Target, a MafI family immunity protein from Hymenobacter: MRHRLKEWLGPDKSGVLVKQLLVEAERLGLPSRDTTIAQEYLDYAEWGLAFEHIVTQIFEYAISLTASFYEQVEVCAESMKMPPEAYSILLLLVKK

Starting antibody Fv: VH: EVQLVQSGAEVKKPGESLRISCKGSGYRFGYENMEWVRQMPGKGLEWMGDIDTFDLETNYSPSFQGHVTISADKSISTAYLQWSSLKASDTAMYYCARKKYFLLRQFDYWGQGTLVTVSS VL: DIVMTQTPLSLPVTPGEPASISCKSSQSLYHEKLQIDGLTWYLQKPGQSPQLLIYWASNRVSGVPDRFSGSGSGTDFTLKISRVEAEDVGVYYCQNTYYGPRTFGQGTKLEIK

Backbone model:
Amino acid sequence: MRHRLKEWLGPDKSGVLVKQLLVEAERLGLPSRDTTIAQEYLDYAEWGLAFEHIVTQIFEYAISLTASFYEQVEVCAESMKMPPEAYSILLLLVKK
Amino acid sequence: EVQLVQSGAEVKKPGESLRISCKGSGYRFGYENMEWVRQMPGKGLEWMGDIDTFDLETNYSPSFQGHVTISADKSISTAYLQWSSLKASDTAMYYCARKKYFLLRQFDYWGQGTLVTVSS
Amino acid sequence: DIVMTQTPLSLPVTPGEPASISCKSSQSLYHEKLQIDGLTWYLQKPGQSPQLLIYWASNRVSGVPDRFSGSGSGTDFTLKISRVEAEDVGVYYCQNTYYGPRTFGQGTKLEIK
């Protein structure tokens, strides 16, 4: 009972969140090269690598973000227990 | 666990062709750029160019444009540097390097180098 | 092409003393939108492949001792070693890592005197 990882948001839950993040990243202009790479990481259940690839390439391309997208980044990172330092530089790209 | 293993040393004559290789392992090859760097004997590092191993697009230093060809074969995780006609001035150590940037962590892995000697 | 100019080219240092290496680029390496400089420092120890020390002008790679520090912005950059140790000998290179051809500086050979 209890040792079932309650509320274990595990790879499947993080995978859903990172897949949703990828859809929105593509809408913001992440090139097909990088959406393909991120999707391949997701296909291998490498949610962390997919997330890191998405946020790093957003930064490298200097893609302008919405506050809503940044909140999605935070949700994805929290689900995988990543520290804010993994993505907080992206605040520079949030409009307004 | 990430390794870049380069082909062995070469001794060639001017005018000969040559292709040297750099095989990557321990990571997904087609997701990372691969660079080539020359170091002439006793001299510094020179960036020659790179290849995006995903789409095989290349960028060359103007000093090397038209003098070398950079390519890759994703099916065997290997990048190549080749000359159609070597010159004595091509005598140097050649490194491949993989750069990877994540926001919290940067990685840089270099091959062991391939010594190319071109002499009459 | 962006020309990267290092000074000095040779740097003999007494162990325990500080060292400072200058790198100047012919054009700004500053990304205004990203607020970073595309300037990278490497060390090539004798007989070895180069190794990354510092990226974005001032960020140490994991495992690099904190006696190494990078500073500067735009066209003027500095690598400092607060106390040189024997293991620090080798040739230090700066590189343009965001704009055009990724040119290297000429190298600064650090030696113990």
């Amino acid at each position: 009972m209890r040792h079932r990882l309650k509320e274990w948001l595990g790879p499947d839950k993080s995978g859903v969140l990172v897949k949703q993040l990828l859809v929105e990243a593509e809408r913001l202009g992440l090139p097909s090269r990088d959406t393909t790479i991120a999707q391949e990481y997701l296909d291998y259940a490498e949610w962390g690598l997919a997330f890191e690839h998405i946020v790093t390439q957003i930064f490298e391309y200097a893609i302008s973000l919405t506050a809503s997208f940044y909140e999605q980044v935070e949700v994805c990172a929290e689900s995988m227990k990543m520290p804010p330092e993994a993505y907080s530089i992206l605040l520079l790209l949030v409009k307004k | 666990e990430v390794q870049l293993v380069q082909s062995g040393a070469e001794v060639k004559k001017p005018g000969e062709s040559l292709r040297i290789s750099c095989k990557g392992s321990g990571y997904r090859f087609g997701y990372e750029n691969m660079e080539w760097v020359r170091q002439m004997p006793g001299k510094g590092l020179e960036w020659m160019g790179d290849i995006d191993t995903f789409d095989l697009e290349t960028n060359y230093s103007p000093s090397f444009q038209g003098h070398v060809t950079i390519s890759a074969d994703k099916s065997i995780s290997t990048a190549y540097l080749q000359w159609s006609s070597l010159k004595a001035s091509d005598t140097a150590m050649y490194y491949c390097a993989r750069k990877k940037y994540f926001l919290l962590r940067q990685f840089d892995y270099w091959g062991q180098g391939t010594l190319v000697t071109v002499s009459s | 092409d962006i020309v990267m100019t290092q000074t000095p080219l040779s740097l003999p240092v007494t162990p325990g003393e500080p060292a400072s290496i200058s790198c100047k680029s012919s054009q700004s390496l500053y990304h205004e939108k990203l607020q970073i400089d595309g300037l990278t420092w490497y060390l090539q120890k004798p007989g070895q492949s180069p190794q990354l020390l510092i990226y974005w002008a001032s960020n140490r790679v994991s495992g690099v001792p904190d006696r190494f520090s990078g500073s500067g912005s735009g066209t003027d950059f500095t690598l400092k070693i607060s106390r040189v140790e024997a293991e620090d000998v080798g040739v230090y290179y700066c590189q343009n890592t965001y704009y055009g051809p990724r040119t290297f500086g000429q190298g600064t050979k650090l030696e113990i005197k």

The site is mostly helical. The VH loops face target residues from R33 to Y44, from E52 to F59, and around A86, while VL reaches F59, the loop from A62 to S64, and L92 and L93. Antibody residues are labelled VH or VL and numbered sequentially along each chain; unlabelled residues are the target's.

All structures and outcomes here come from computation, not measurement. Each candidate is compared with the baseline, the best design so far.

Problem: Is the binder predicted to bind better with VL K33F?

Solution: No, far worse. VL K33, in CDR-L1, hydrogen-bonds to S64 and the A62 backbone while resting against A62 and L93. Phenylalanine cannot supply those bonds, which may be why the candidate has no reliable pose.

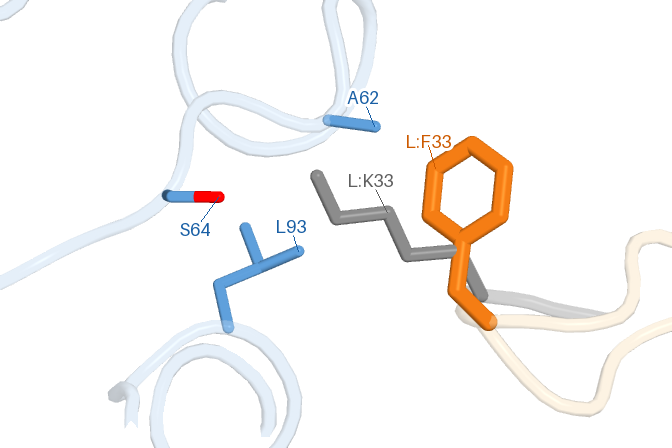
VL K33F overlaid on the baseline pose near A62, S64 and L93, with the old side chain gray, the new one orange and the target's residues blue. Throughout, dashed lines are the polar contacts of just the one model drawn; the text counts only contacts that most of the models share.

Problem: Is the VH R105N candidate expected to outperform the baseline at binding?

Solution: No, it underperforms by a wide margin. VH R105, in CDR-H3, forms a salt bridge with E52. Asparagine is shorter and neutral, so the loss of that pairing plausibly explains the uncertain placement.

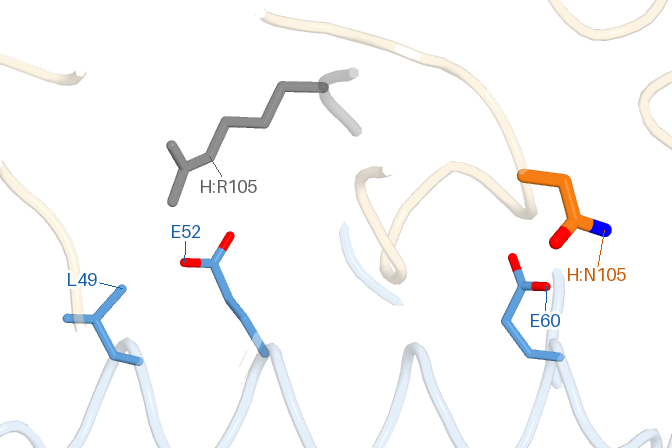
VH R105N overlaid on the baseline pose near L49, E52 and E60.

Problem: Is the modelled interaction likely to be reinforced by VH D52G + VL K33R + VL L34M?

Solution: No, likely undermined. Glycine removes the CDR-H2 salt bridge from VH D52 to R33. The other replacements alter the hydrogen-bonding lysine and the leucine lying against F59, A62 and L93. No dependable pose emerges, and the blame cannot be divided.

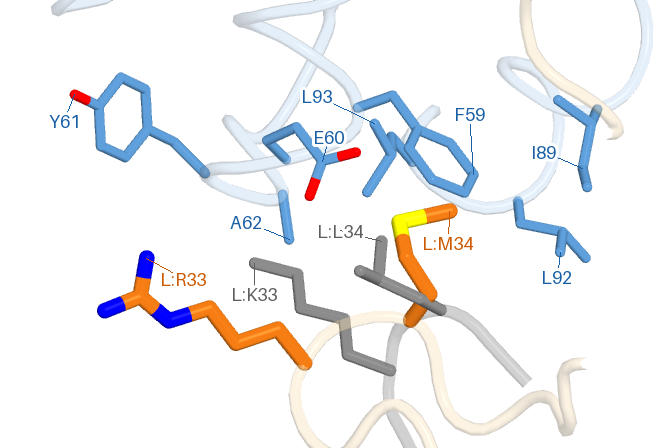
VL K33R and VL L34M with F59, E60, Y61, A62, I89, L92 and L93.

Problem: Does VL K33H improve predicted binding?

Solution: No, it is far worse, and the pose is unresolved. Histidine can hydrogen-bond, but its short, mostly neutral side chain probably cannot reach A62 and S64 as lysine does.

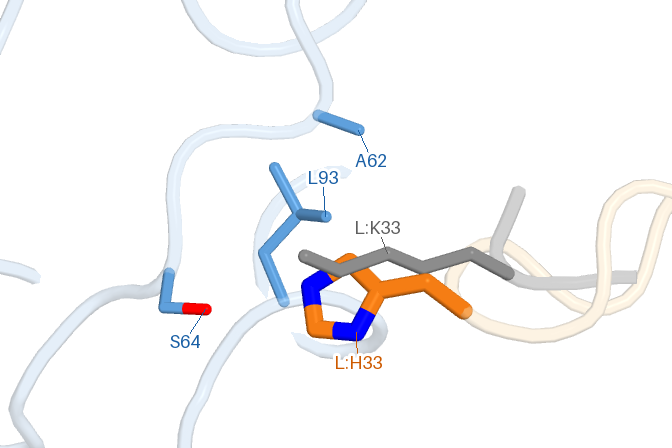
VL K33H with A62, S64 and L93.

Problem: Is the VH Y31L candidate predicted to outperform the baseline?

Solution: No, it underperforms. VH Y31, in CDR-H1, lies against I37, E40 and Y41 and hydrogen-bonds to E40. Leucine keeps hydrophobic character but lacks both ring and hydroxyl, a possible reason that no clear pose forms.

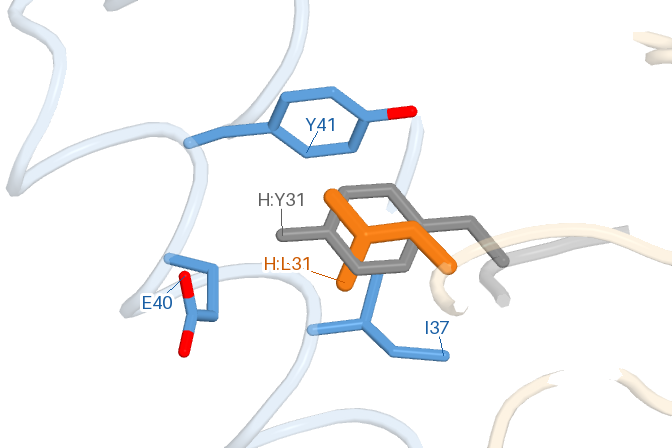
VH Y31L with I37, E40 and Y41.

Problem: Is VH Y101N likely to reinforce the computed interaction?

Solution: No, it likely undermines it severely. VH Y101, in CDR-H3, only grazes T56 and E60, so its contacts hardly explain the loss of a trustworthy pose. A larger, more hydrophobic residue may help shape the loop.

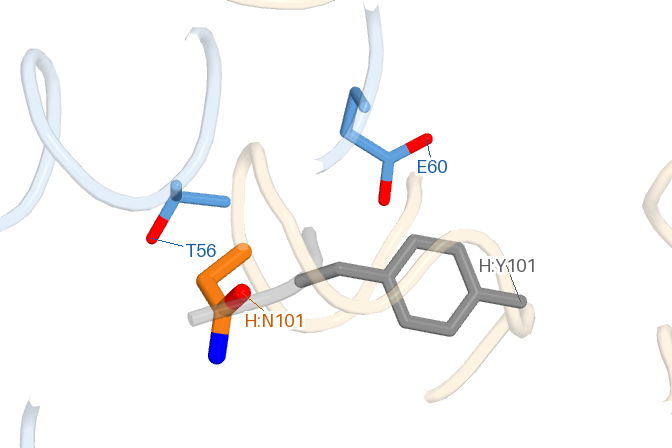
VH Y101N overlaid on the baseline pose near T56 and E60.

Problem: Is the binder expected to bind better with VH D55E?

Solution: Yes, better. The CDR-H2 aspartate has no consistent target contact, whereas glutamate, one carbon longer, reaches R33. VH N33 also gains a hydrogen bond to that arginine. Extra reach near a positive charge seems useful, and VH D55E enters the baseline.

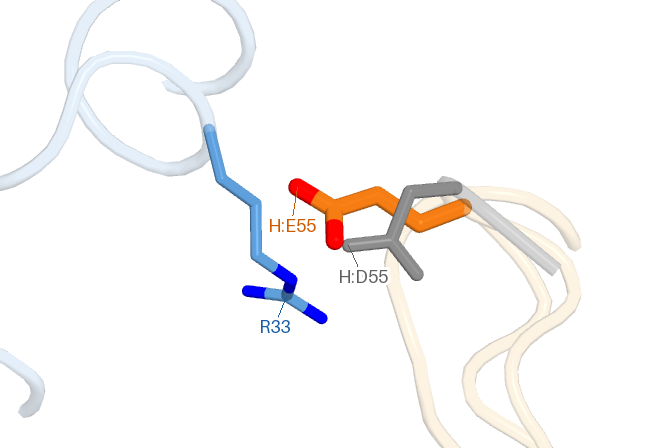
VH D55E with R33.

Problem: Does the VL K33Y candidate outperform the baseline in predicted binding?

Solution: No, it falls far short, with no credible pose. Tyrosine offers a hydroxyl, but on a rigid ring. All three ring replacements fare badly, suggesting that the A62 to S64 loop suits a slender, flexible, charged donor.

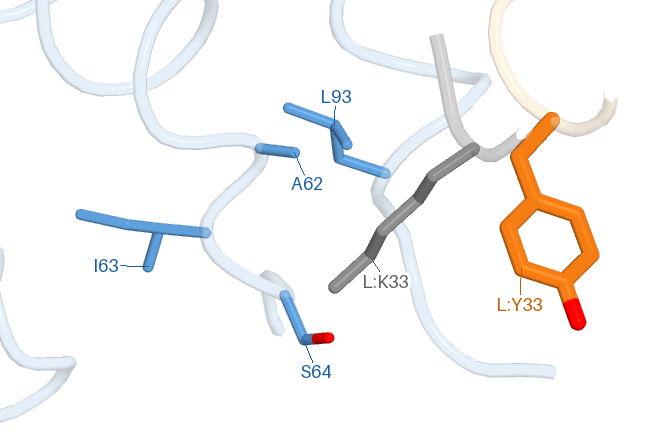
VL K33Y overlaid on the baseline pose near A62, I63, S64 and L93.

Problem: Is the modelled interaction likely to be reinforced by VH F54T?

Solution: No, likely much undermined. VH F54, in CDR-H2, spreads its ring over R33, T36 and I37. Threonine is probably too small to cover that helical surface, and the pose becomes uncertain.

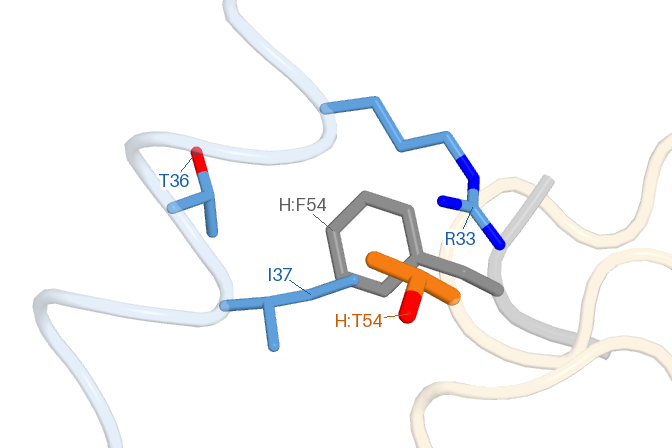
VH F54T with R33, T36 and I37.

Problem: Is predicted binding better with VL L34M alone?

Solution: No, worse. Methionine touches F59, A62 and L93 just as leucine does, so the cost may lie elsewhere. VH F102 gains contact with V55, but VH E55 leaves R33, and VH Y101 loses its T56 contact and a hydrogen bond to E60.

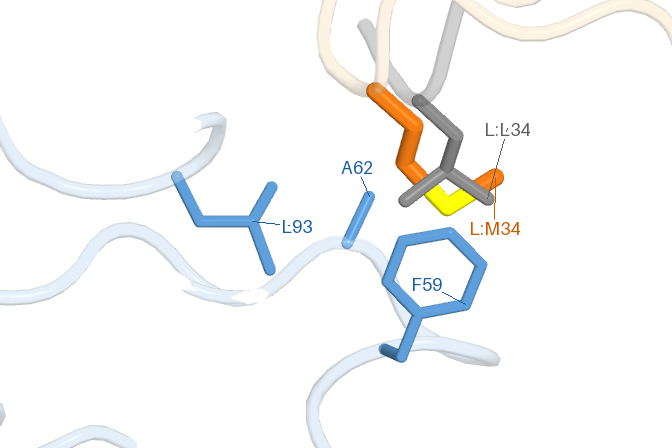
VL L34M with F59, A62 and L93.

Problem: Is the VH Y31S candidate expected to outperform the baseline?

Solution: No, it underperforms. Serine touches and hydrogen-bonds to Y41 but gives up I37 and E40. The VH R105 salt bridge to E52, no longer steady in the baseline, reappears, yet apparently cannot make up for the missing ring.

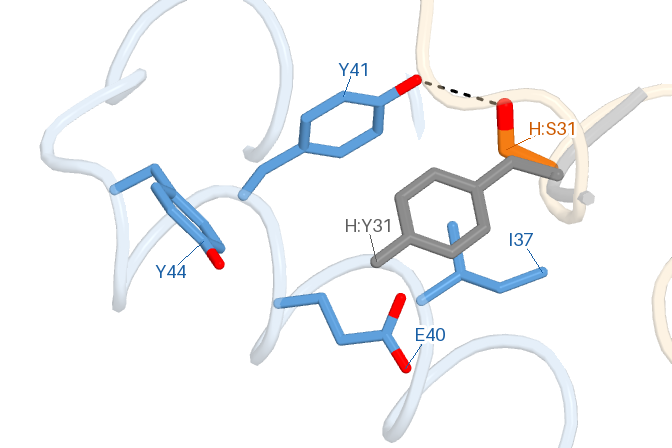
VH Y31S with I37, E40, Y41 and Y44.

Problem: Is VH Y31Q likely to reinforce the predicted interaction?

Solution: No, it likely undermines it greatly. Glutamine hydrogen-bonds to E40 and Y41, and the VH R105 bridge returns, but contact with I37 goes. So do the VH R28 contact with Y41 and the hydrogen bonds from VH N33 to R33 and VH Y101 to E60. Together with leucine and serine, this suggests that neither hydrophobic nor polar groups alone match tyrosine's broad ring plus hydroxyl.

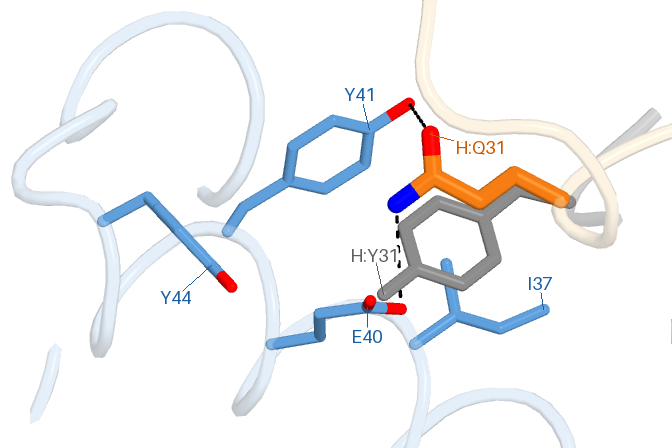
VH Y31Q with I37, E40, Y41 and Y44.

Problem: Is the binder predicted to bind better with VL L34K?

Solution: Yes, far better. Lysine gives up leucine's contact with L93 but keeps F59 and A62, and adds a salt bridge and a backbone hydrogen bond to E60. That charged tip, which methionine lacks, seems to outweigh the loss of the VH N33 bond to R33 and the VH Y101 contacts with E60. VL L34K joins the baseline.

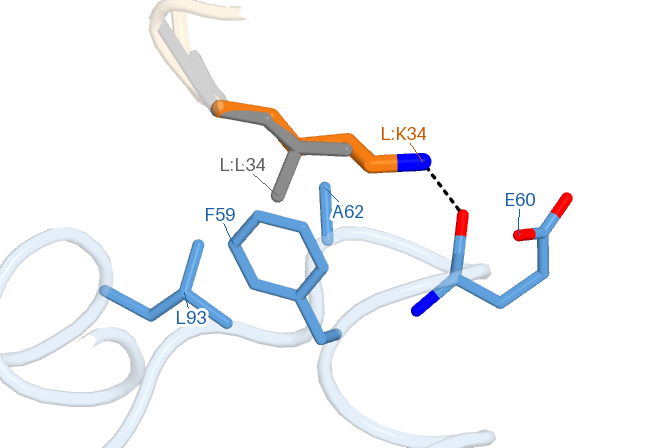
VL L34K with F59, E60, A62 and L93.

Problem: Does the VH L104P candidate outperform the baseline in modelled binding?

Solution: No, they perform alike. The CDR-H3 leucine rests on E85 and A86, which proline merely brushes, so this packing seems to contribute little. The baseline keeps leucine.

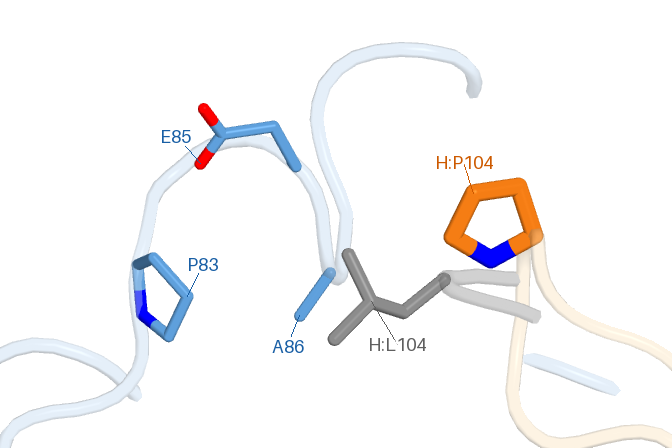
VH L104P with P83, E85 and A86.

Problem: Is the computed interaction likely to be reinforced by VH F54I + VH L103D + VH L104M?

Solution: No, likely badly undermined, with no settled pose. VH L103 sits among V55, T56, F59, I89 and L90, a largely hydrophobic patch where aspartate's charge should be costly. However, the ring over R33, T36 and I37 also goes, and the residue beside E85 changes, so no single cause is isolated.

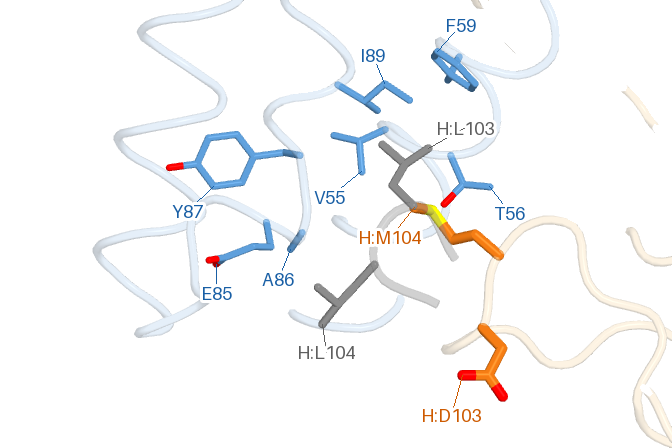
VH L103D and VH L104M overlaid on the baseline pose near V55, T56, F59, E85, A86, Y87 and I89.

Problem: Is the binder expected to bind better with VH F102I?

Solution: No, about the same. The CDR-H3 phenylalanine leans on E52, while isoleucine makes only glancing contact. The ring appears dispensable here, though the baseline retains it.

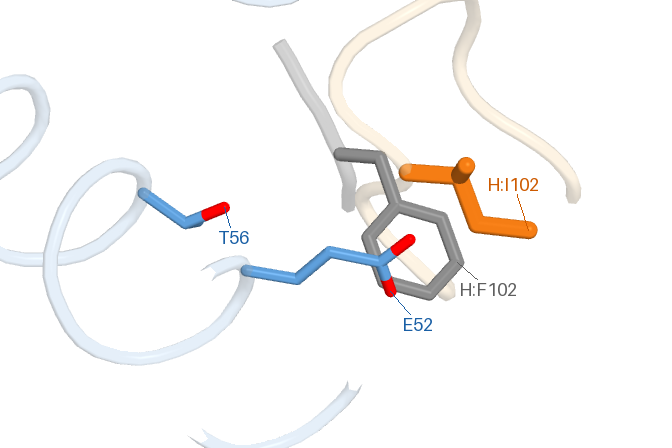
VH F102I with E52 and T56.

Problem: Is the VH Y101L + VH L104P + VL V61A candidate predicted to outperform the baseline?

Solution: Yes, it outperforms, and all three replacements are kept. VH L101 preserves tyrosine's T56 contact, adds a backbone hydrogen bond to it and touches E60. VH P104 retains E85 but not A86, and VL position 61, in CDR-L2, has no stable target contact before or after. Proline alone made little difference, so the leucine is a plausible contributor, but its effect is not isolated.

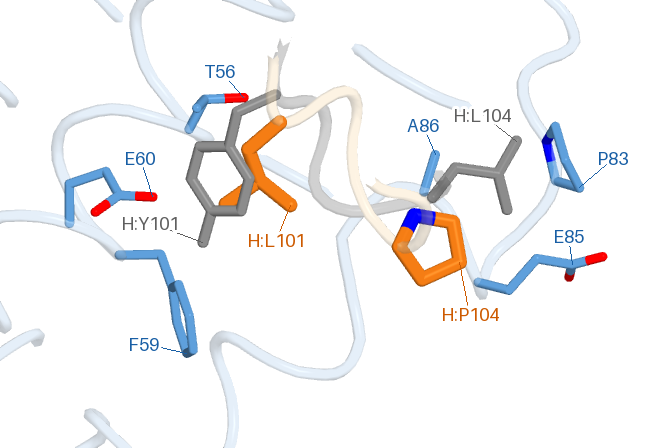
VH Y101L and VH L104P with T56, F59, E60, P83, E85 and A86.

The best design carries VH D55E + VH Y101L + VH L104P + VL L34K + VL V61A. It has a confidently modelled interface and is predicted to bind far better than the start.

Final sequence: VH: EVQLVQSGAEVKKPGESLRISCKGSGYRFGYENMEWVRQMPGKGLEWMGDIDTFELETNYSPSFQGHVTISADKSISTAYLQWSSLKASDTAMYYCARKKLFLPRQFDYWGQGTLVTVSS VL: DIVMTQTPLSLPVTPGEPASISCKSSQSLYHEKKQIDGLTWYLQKPGQSPQLLIYWASNRASGVPDRFSGSGSGTDFTLKISRVEAEDVGVYYCQNTYYGPRTFGQGTKLEIK

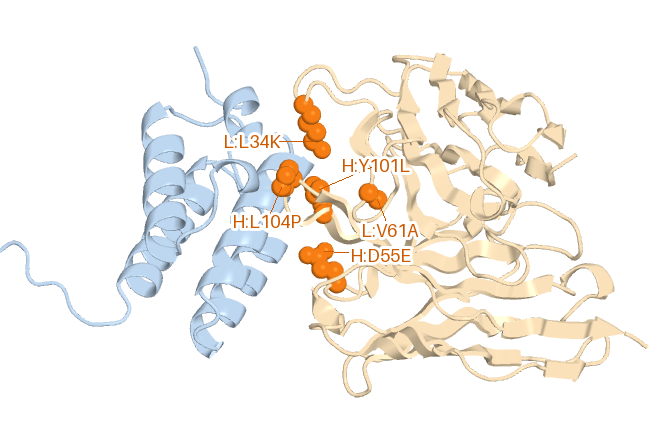
The whole final complex, with the target pale blue, the binder pale orange and side chains that differ from the start as orange spheres.

For this target, the predictions favor two lysines in CDR-L1: VL K33 bonding to the A62 to S64 loop, and VL K34 lying along F59 and pairing with E60. On the helix from R33 to Y41, they favor tyrosine at VH 31, phenylalanine at VH 54, and acidic VH D52 and VH E55 beside R33. In CDR-H3, they favor a sizeable hydrophobic residue at VH 101 and arginine over asparagine at VH 105, although its salt bridge is not steady in the final model. VH L103 fills the patch around V55, F59 and I89, but like VH D52 it is never varied alone. VH 102 and VH 104 appear more tolerant.

The predictions argue against rings at VL 33, methionine at VL 34, smaller side chains at VH 31 or VH 54, asparagine at VH 101 and, more tentatively, a negative charge at VH 103.